# Designing a minibinder against a type 11 methyltransferase

The starting design is a helical minibinder of 73 residues, set against a type 11 methyltransferase from Pseudomonadota. Every structure and binding outcome here is a computational prediction, not a measurement.

Target: MVKDIIDKSDILGRVSSLKIIILELGCGPKKEYKDSIAIDLIDFPCVDIIGDILSVLRRFPDNSVAKIFSSHVFEHLEQLPEILLEIRRVLSSDGELDIKVPHFSNSFFYSDPTHKTFFGLYTFSYYFNDNLLGRGVPDYERIAGMELHSIKLIFKSYRPHYISHAIRKSVQWLVNLHPLLQEIYEESFVNFISCYEIHVVATKNHV

Starting design: DLFDKLNLIMVKGVINGVPIDEIKKRVKKEVKDNGEDAVTDEIIDKIVEIKVEMGKLFSPEIKKILKKILDKQ

Structure prediction before any mutation:
């Protein structure tokens, strides 16, 4: 059953009159994407629609959303395959899904007991058609009509560790030069220098 | 990010054999132009010195390959 949602500005009643709809899933207390419609279960001031992600997505028409952002949310979701299917449904032709999740080697996030899914280089290749990475994965969870556009491994250190941050950005540049280098990094070097985050962009095929 | 830009300046300098003092000058200019006061000249000197030392680990053949890759970006 779709749970009740709170649409603060009647966005759902106006979908057909809006030119471009951009969603941010699980925005938290601060919107990362200024022009997005922000969705969260908790009523933060920046949230436009209060409700669980799956229930809110089910309220949008087919092919109505141009772009969906999510940052550090997918690792908490219990129904990730169902949510990805709804994302595919609501995305318009050539629409984009832009995802940031912790990399499994990020020990701080790995310690978080609320995480349901741990992400690596190959995780989204299970869901989306993958012409980027050389090593294939089983297609048990494959969602038809979605294709991987890019995968980037993100490395960083926090202030004031500027030297470490500079070194990590050098590694980031090198690792992301080619998918083969991303694969070699995760296979052979992940235990020497951890990856902070994975940034994935997937697109809905032209319809 | 500023540090993505600094990395490119240093990589291009190392690959093309730019003298270390000129690399330091270019990086300091970029930091100053972006108004990042917490990244001092001393920190910049250390970052560039480490990058130059890392560059010595690559053979001339590997540097040639990296130069081709970098020129396409």
């Amino acid at each position: 059953m779709v749970k009740d949602i709170i649409d603060k500005s009647d966005i759902l009643g106006r979908v057909s009159s809006l030119k471009i709809i951009i969603l941010e899933l699980g925005c938290g207390p601060k919107k990362e994407y200024k022009d997005s419609i922000a969705i969260d279960l908790i009523d933060f001031p920046c949230v436009d629609i209060i409700g669980d992600i799956l229930s809110v997505l089910r309220r949008f028409p087919d092919n109505s959303v141009a772009k969906i952002f999510s940052s550090h949310v997918f690792e908490h979701l219990e129904q990730l395959p169902e949510i990805l299917l709804e994302i595919r449904r609501v995305l318009s032709s050539d629409g984009e899904l832009d995802i940031k999740v912790p990399h499994f080697s990020n020990s701080f996030f790995y310690s978080d007991p609320t995480h349901k899914t741990f992400f690596g280089l190959y995780t989204f290749s299970y869901y989306f058609n993958d012409n980027l990475l050389g090593r294939g994965v089983p297609d048990y969870e494959r969602i038809a009509g979605m294709e991987l556009h890019s995968i980037k491994l993100i490395f960083k250190s926090y202030r004031p560790h500027y030297i470490s941050h500079a070194i990590r950005k050098s590694v980031q540049w090198l690792v992301n030069l080619h998918p083969l280098l991303q694969e070699i990094y995760e296979e052979s070097f992940v235990n020497f220098i951890s990856c902070y985050e994975i940034h994935v962009v997937a697109t809905k095929n032209h319809v | 990010d500023l540090f993505d830009k600094l990395n490119l300046i240093m990589v291009k300098g190392v690959i093309n054999g730019v003298p270390i003092d000129e690399i330091k000058k270019r990086v300091k200019k970029e930091v100053k132009d972006n108004g990042e006061d917490a990244v001092t000249d001393e920190i910049i000197d250390k970052i560039v010195e480490i990058k130059v030392e890392m560059g010595k680990l690559f053979s001339p053949e590997i540097k040639k390959i990296l130069k081709k890759i970098l020129d396409k970006q």

The binder's first helix lies along the target's Tyr162 to Trp173, with Asn7 hydrogen-bonded to Ser170. Its third helix covers Ile163, Ala166 and Ile167, and its fourth reaches Trp173 and Leu177. Two binder loop residues, Asp1 and Glu36, form salt bridges.

Each candidate is made from and compared with the parent, the best design so far. All mutations are in the binder; residues numbered above 73 are the target's.

## 1. Phe3 to Leu and Asp4 to Trp

Q: Is this pair good or bad news for binding?

A: Bad news: predicted binding suffers. In the parent's first helix, Phe3 rests against the target's Tyr162, His165 and Ala166, and Asp4 against Lys169. The candidate has no reliable pose. Losing an aromatic ring or a negative charge beside lysine could each matter.

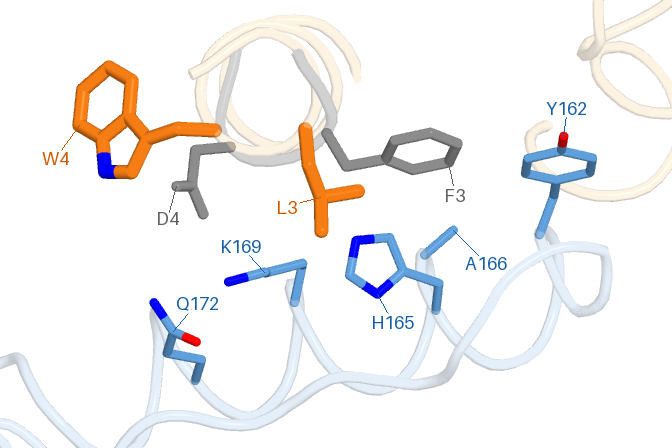
Phe3 to Leu and Asp4 to Trp are overlaid on the parent's pose near Tyr162, His165 and Lys169, with old side chains gray, new ones orange and target residues blue. In every panel, a dashed line is a polar contact in that particular model; the text goes by what most predictions agree on, which may be fewer bonds.

## 2. Asp1 to Asn and Ile50 to Asn

Q: Are these mutations predicted to strengthen or weaken binding?

A: To weaken it. Asn1 lacks the charge for Asp1's salt bridge with Lys169, and Asn50 puts a polar amide where the third helix meets the target's hydrophobic Ile167. The candidate's position is uncertain, and the two effects cannot be separated.

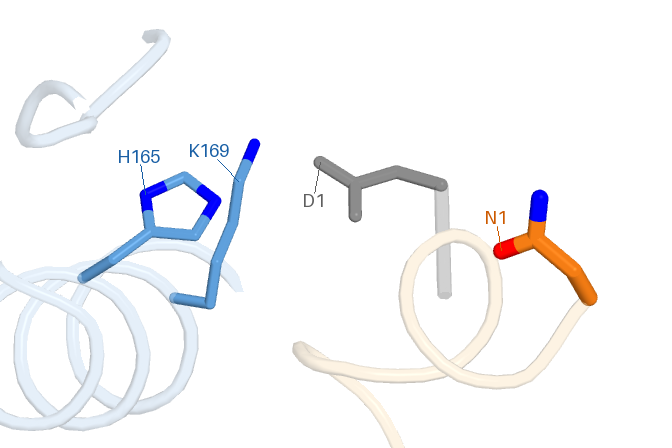
Asp1 to Asn is overlaid on the parent's pose near His165 and Lys169.

## 3. Glu36 to Leu and Leu70 to Ala

Q: Put plainly, does this pair help or harm binding?

A: It is predicted to harm it. Leu36 cannot keep the loop's salt bridge to Arg159, and Ala70 offers less surface where the fourth helix touches Trp173. No dependable pose emerges, and either loss could be responsible.

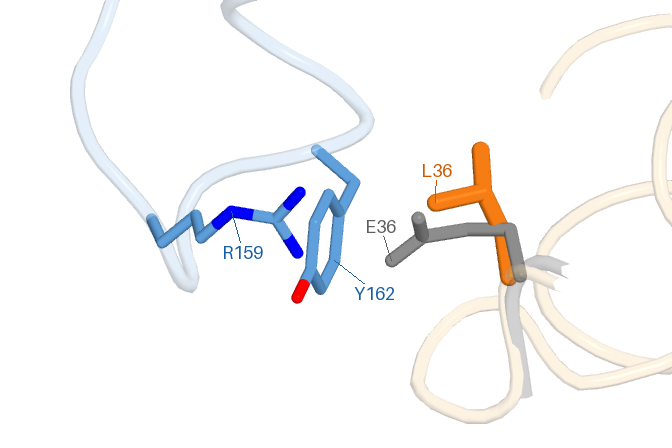
Glu36 to Leu is overlaid on the parent's pose near Arg159 and Tyr162.

## 4. Lys51 to Leu

Q: How would this mutation change the interaction with the target?

A: It would strengthen it greatly, the prediction says. Lys51, in the third helix, hydrogen-bonds to Ser170; Leu51 instead nestles against Ile167 and Ser170. An uncharged, hydrophobic side chain probably suits the neighbouring isoleucine better.

The pose also shifts. Phe3 moves from Tyr162 and His165 to Lys169, Asp4 gains a hydrogen bond to Trp173, and Asn7 comes against that same ring. Asp1 loses its salt bridge, which is apparently dispensable here. This candidate becomes the parent.

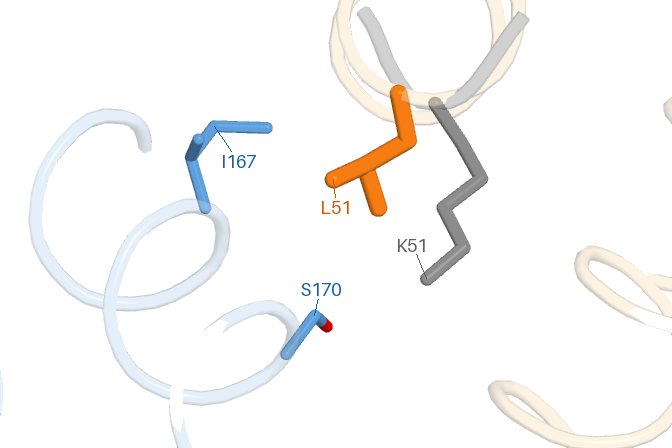
Lys51 to Leu is shown beside Ile167 and Ser170, with the old binder overlaid on the new pose.

## 5. Met54 to Ala

Q: Is this good or bad news for binding?

A: Bad news: predicted binding falls. Met54 extends from the third helix to the target's Phe192, while Ala54 makes no lasting contact. Leu57 also leaves Phe192, and Val11 leaves Leu174. A methyl group seems too short to reach this hydrophobic surface.

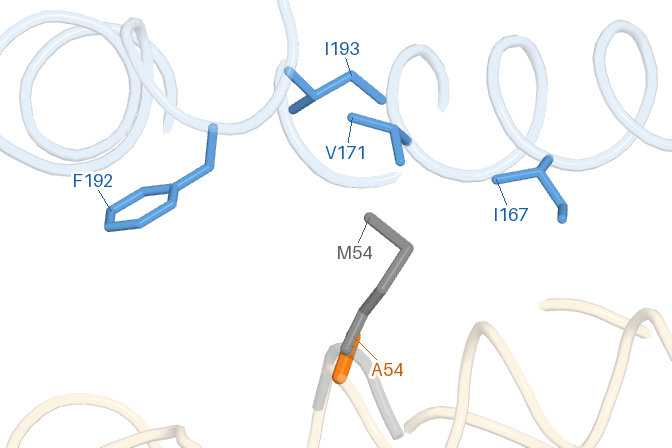
Met54 to Ala is shown near Ile167, Val171, Phe192 and Ile193.

## 6. Ile69 to Val

Q: Is this variant predicted to strengthen or weaken binding?

A: To weaken it sharply. In the fourth helix, Ile69 touches His178 and Leu181; Val69, one carbon smaller, touches Leu177 and His178. Leu57 loses Phe192, although Phe58 and Leu66 gain Leu174, and Ile65 gains Leu181. Isoleucine's extra reach may seat this helix better, but the contacts do not explain so large a drop.

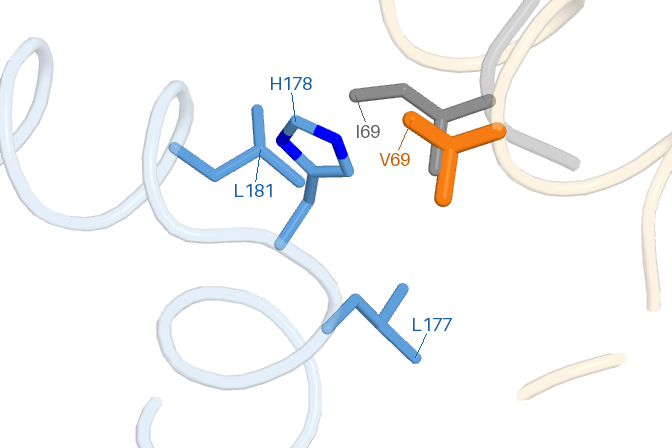
Ile69 to Val is shown near Leu177, His178 and Leu181.

## 7. Phe3 to Pro and Met54 to Ile

Q: Put plainly, does this pair help or harm binding?

A: It harms predicted binding badly. The parent's Phe3 lies against Lys169 and its Met54 against Phe192, but the candidate cannot be placed with confidence. Proline removes the aromatic ring, and isoleucine is shorter and stiffer than methionine. Either might spoil the fit.

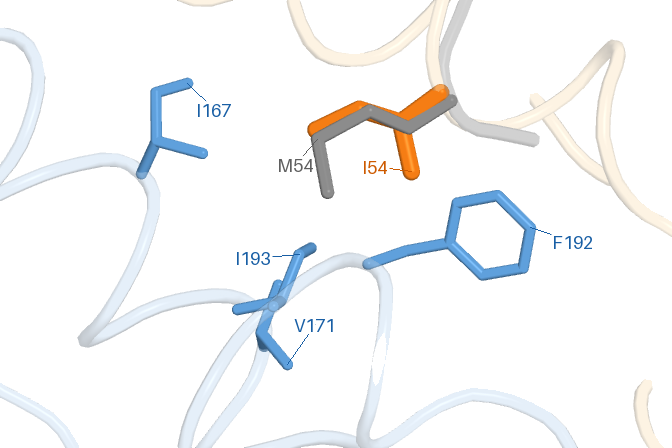
Met54 to Ile is shown near Ile167, Val171, Phe192 and Ile193.

## 8. Ile50 to Phe and Leu66 to Arg

Q: How would these mutations change the interaction?

A: They are expected to weaken it greatly. Ile50 meets Ile167, and Leu66, in the fourth helix, meets Leu181. The candidate's pose is unresolved. Phenylalanine may crowd the first contact, and arginine brings charge to the hydrophobic second one, but neither is tested alone.

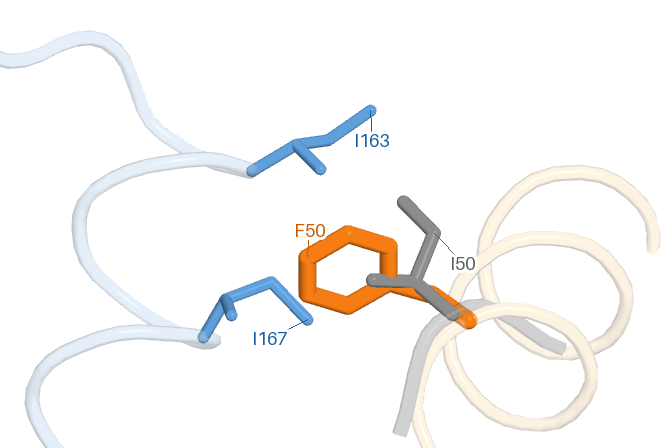
Ile50 to Phe is overlaid on the parent's pose near Ile163 and Ile167.

## 9. Leu8 to His

Q: Is this good or bad news for binding?

A: Very bad news: predicted binding drops steeply. Both side chains reach from the first helix to Trp173. Elsewhere, Val11 gains Trp173, Ile43 gains Ile163 and Phe58 gains Phe189, while Ile65 loses Leu180. These contacts do not account for the decline, though polar histidine may match the tryptophan less well than leucine does.

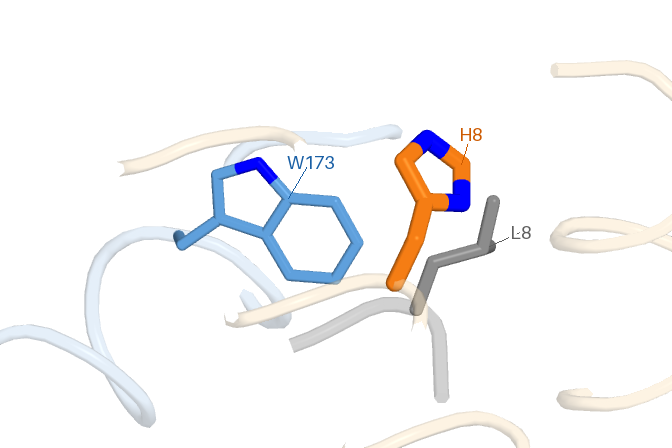
Leu8 to His is shown beside Trp173.

## 10. Asn7 to Tyr

Q: Is this variant predicted to strengthen or weaken binding?

A: To weaken it severely. Asn7 hydrogen-bonds to Ser170 and fits against both Ser170 and Trp173. With tyrosine, no trustworthy arrangement appears. The site probably favors a compact polar side chain, and tyrosine carries its hydroxyl much farther out.

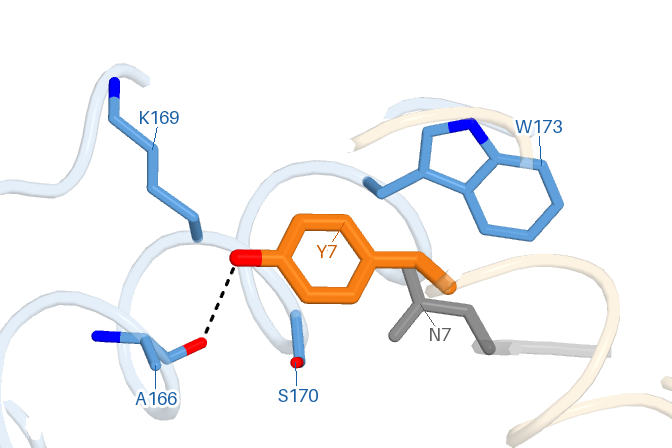
Asn7 to Tyr is shown near Ala166, Lys169, Ser170 and Trp173.

## 11. Leu51 to Gly

Q: Put plainly, does this help or harm binding?

A: It does major harm to predicted binding. Glycine removes the side chain covering Ile167 and Ser170 and tends to loosen helices; the pose becomes uncertain. Leucine now outperforms both lysine and glycine, suggesting that this position needs hydrophobic bulk.

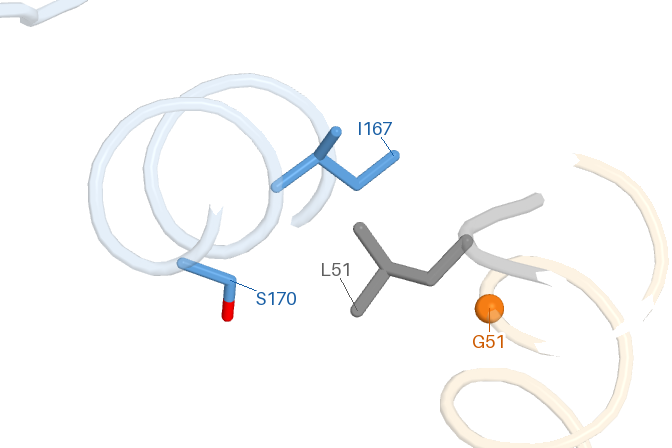
Leu51 to Gly is shown beside Ile167 and Ser170.

## 12. Phe3 to Ile

Q: How would this mutation change the interaction?

A: It would weaken it substantially, by prediction. Phe3 rests against Lys169, whereas the isoleucine variant has no convincing pose. A flat ring may cover lysine's hydrocarbon chain better. The leucine and proline candidates fit that reading, though both carry second mutations.

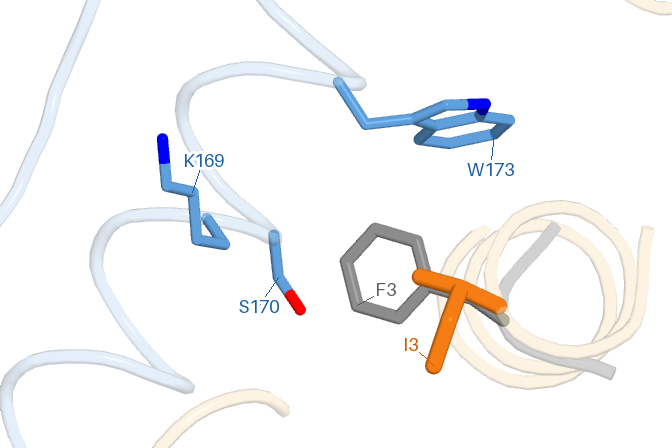
Phe3 to Ile is shown near Lys169, Ser170 and Trp173.

## 13. Asn7 to Pro and Leu8 to Met

Q: Is this pair good or bad news for binding?

A: Very bad news: predicted binding is much weaker. Both original residues touch Trp173, and the candidate's placement is unreliable. Proline cannot reproduce Asn7's hydrogen bond to Ser170 and may distort the first helix. Methionine is the milder change chemically, but its own effect is unknown.

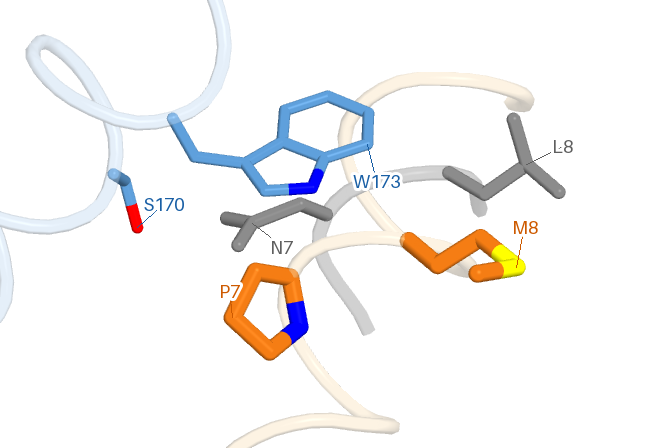
Asn7 to Pro and Leu8 to Met are overlaid on the parent's pose near Ser170 and Trp173.

## 14. Asp4 to Tyr and Asn7 to Tyr

Q: Are these mutations predicted to strengthen or weaken binding?

A: To weaken it greatly. Large rings replace the small hydrogen-bonding partners of Trp173 and Ser170, and no clear pose results. Tyr7 alone already causes a large decline, so this says little about Tyr4.

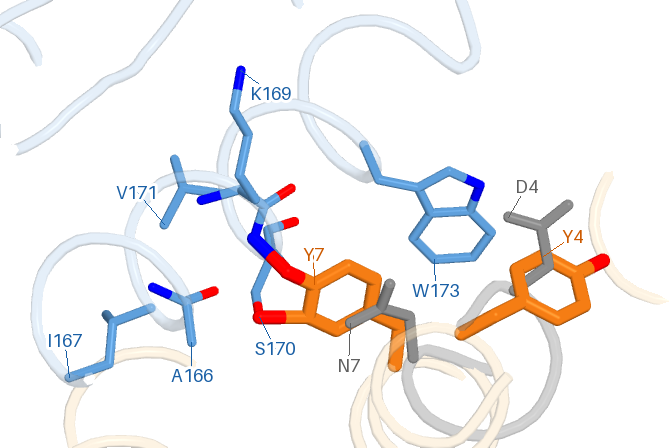
Asp4 to Tyr and Asn7 to Tyr are shown near Lys169, Ser170 and Trp173.

## 15. Val11 to Trp and Lys68 to Glu

Q: Put plainly, does this pair help or harm binding?

A: It helps predicted binding greatly. Val11, in the first helix, touches only Leu174. Trp11 spreads across Ser170, Val171, Trp173 and Leu174, and hydrogen-bonds to Ser170, including its backbone. Phe3 gains Trp173, Met54 gains Val171 and Phe58 gains Phe189, while Ile47 loses Ile163.

Position 68, in the fourth helix, has no persistent target contact with either side chain. Tryptophan's broad ring and NH donor offer a plausible explanation, but the charge reversal could contribute indirectly. Both mutations pass into the new parent.

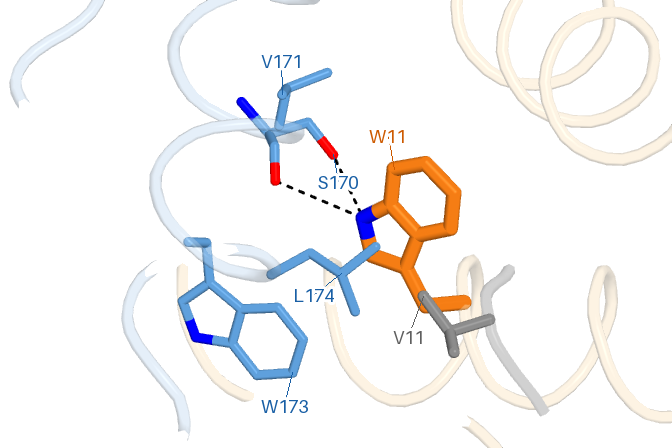
Val11 to Trp is shown beside Ser170, Val171, Trp173 and Leu174.

## 16. Ile50 to Leu

Q: How would this mutation change the interaction?

A: It likely wouldn't: predicted binding stays about the same. Leu50 keeps the contact with Ile167, and Lys46 picks up Ile163. Similar size and hydrophobicity seem sufficient here. The parent keeps Ile50.

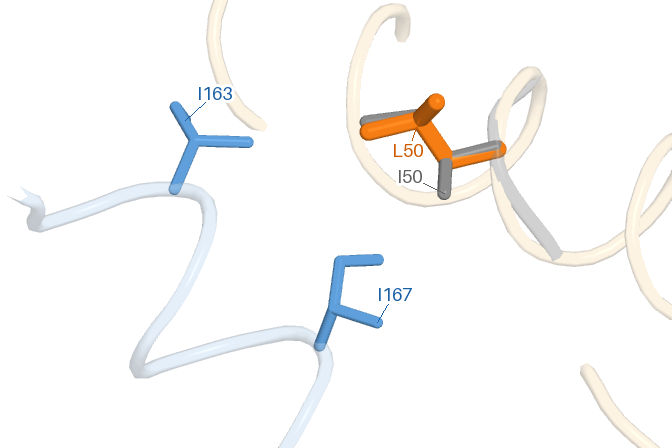
Ile50 to Leu is shown near Ile163 and Ile167.

## The final design

The best design is candidate 15, carrying Val11 to Trp, Lys51 to Leu and Lys68 to Glu. It is predicted to bind far better than the start, with a confidently modelled interface.

Final design: DLFDKLNLIMWKGVINGVPIDEIKKRVKKEVKDNGEDAVTDEIIDKIVEILVEMGKLFSPEIKKILKEILDKQ

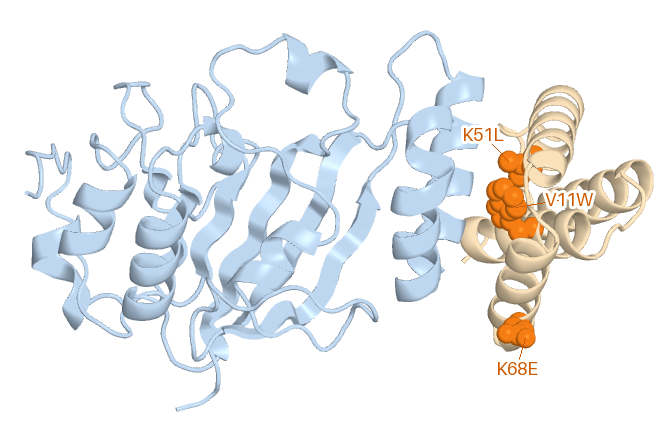
The final complex shows the target in pale blue and the binder in pale orange, with side chains that differ from the start as orange spheres.

## What this target wants

The predictions favor broad hydrophobic coverage, with a few hydrogen bonds around the target's Ser170 and Trp173. On the binder's first helix, they favor an aromatic ring at position 3, a compact polar Asn7 and a nonpolar Leu8. Asp4 supplies a hydrogen bond and Trp11 combines wide contact with hydrogen bonding, although neither is tested alone.

On the third helix, they favor leucine at 51 and either isoleucine or leucine at 50, both facing the target's Ile167, with the long Met54 reaching Val171. Farther along, the binder's Phe58, Ile62, Ile65, Leu66 and Ile69 cover the largely hydrophobic target surface from Leu174 to Phe189, and Leu70 touches Trp173.

The predictions argue against shrinking binder positions 51, 54 or 69, returning lysine to 51, or placing isoleucine at 3, tyrosine at 7 or histidine at 8. Proline in the first helix and polar or charged residues at 50 or 66 also look unfavorable, though that evidence comes only from paired mutations.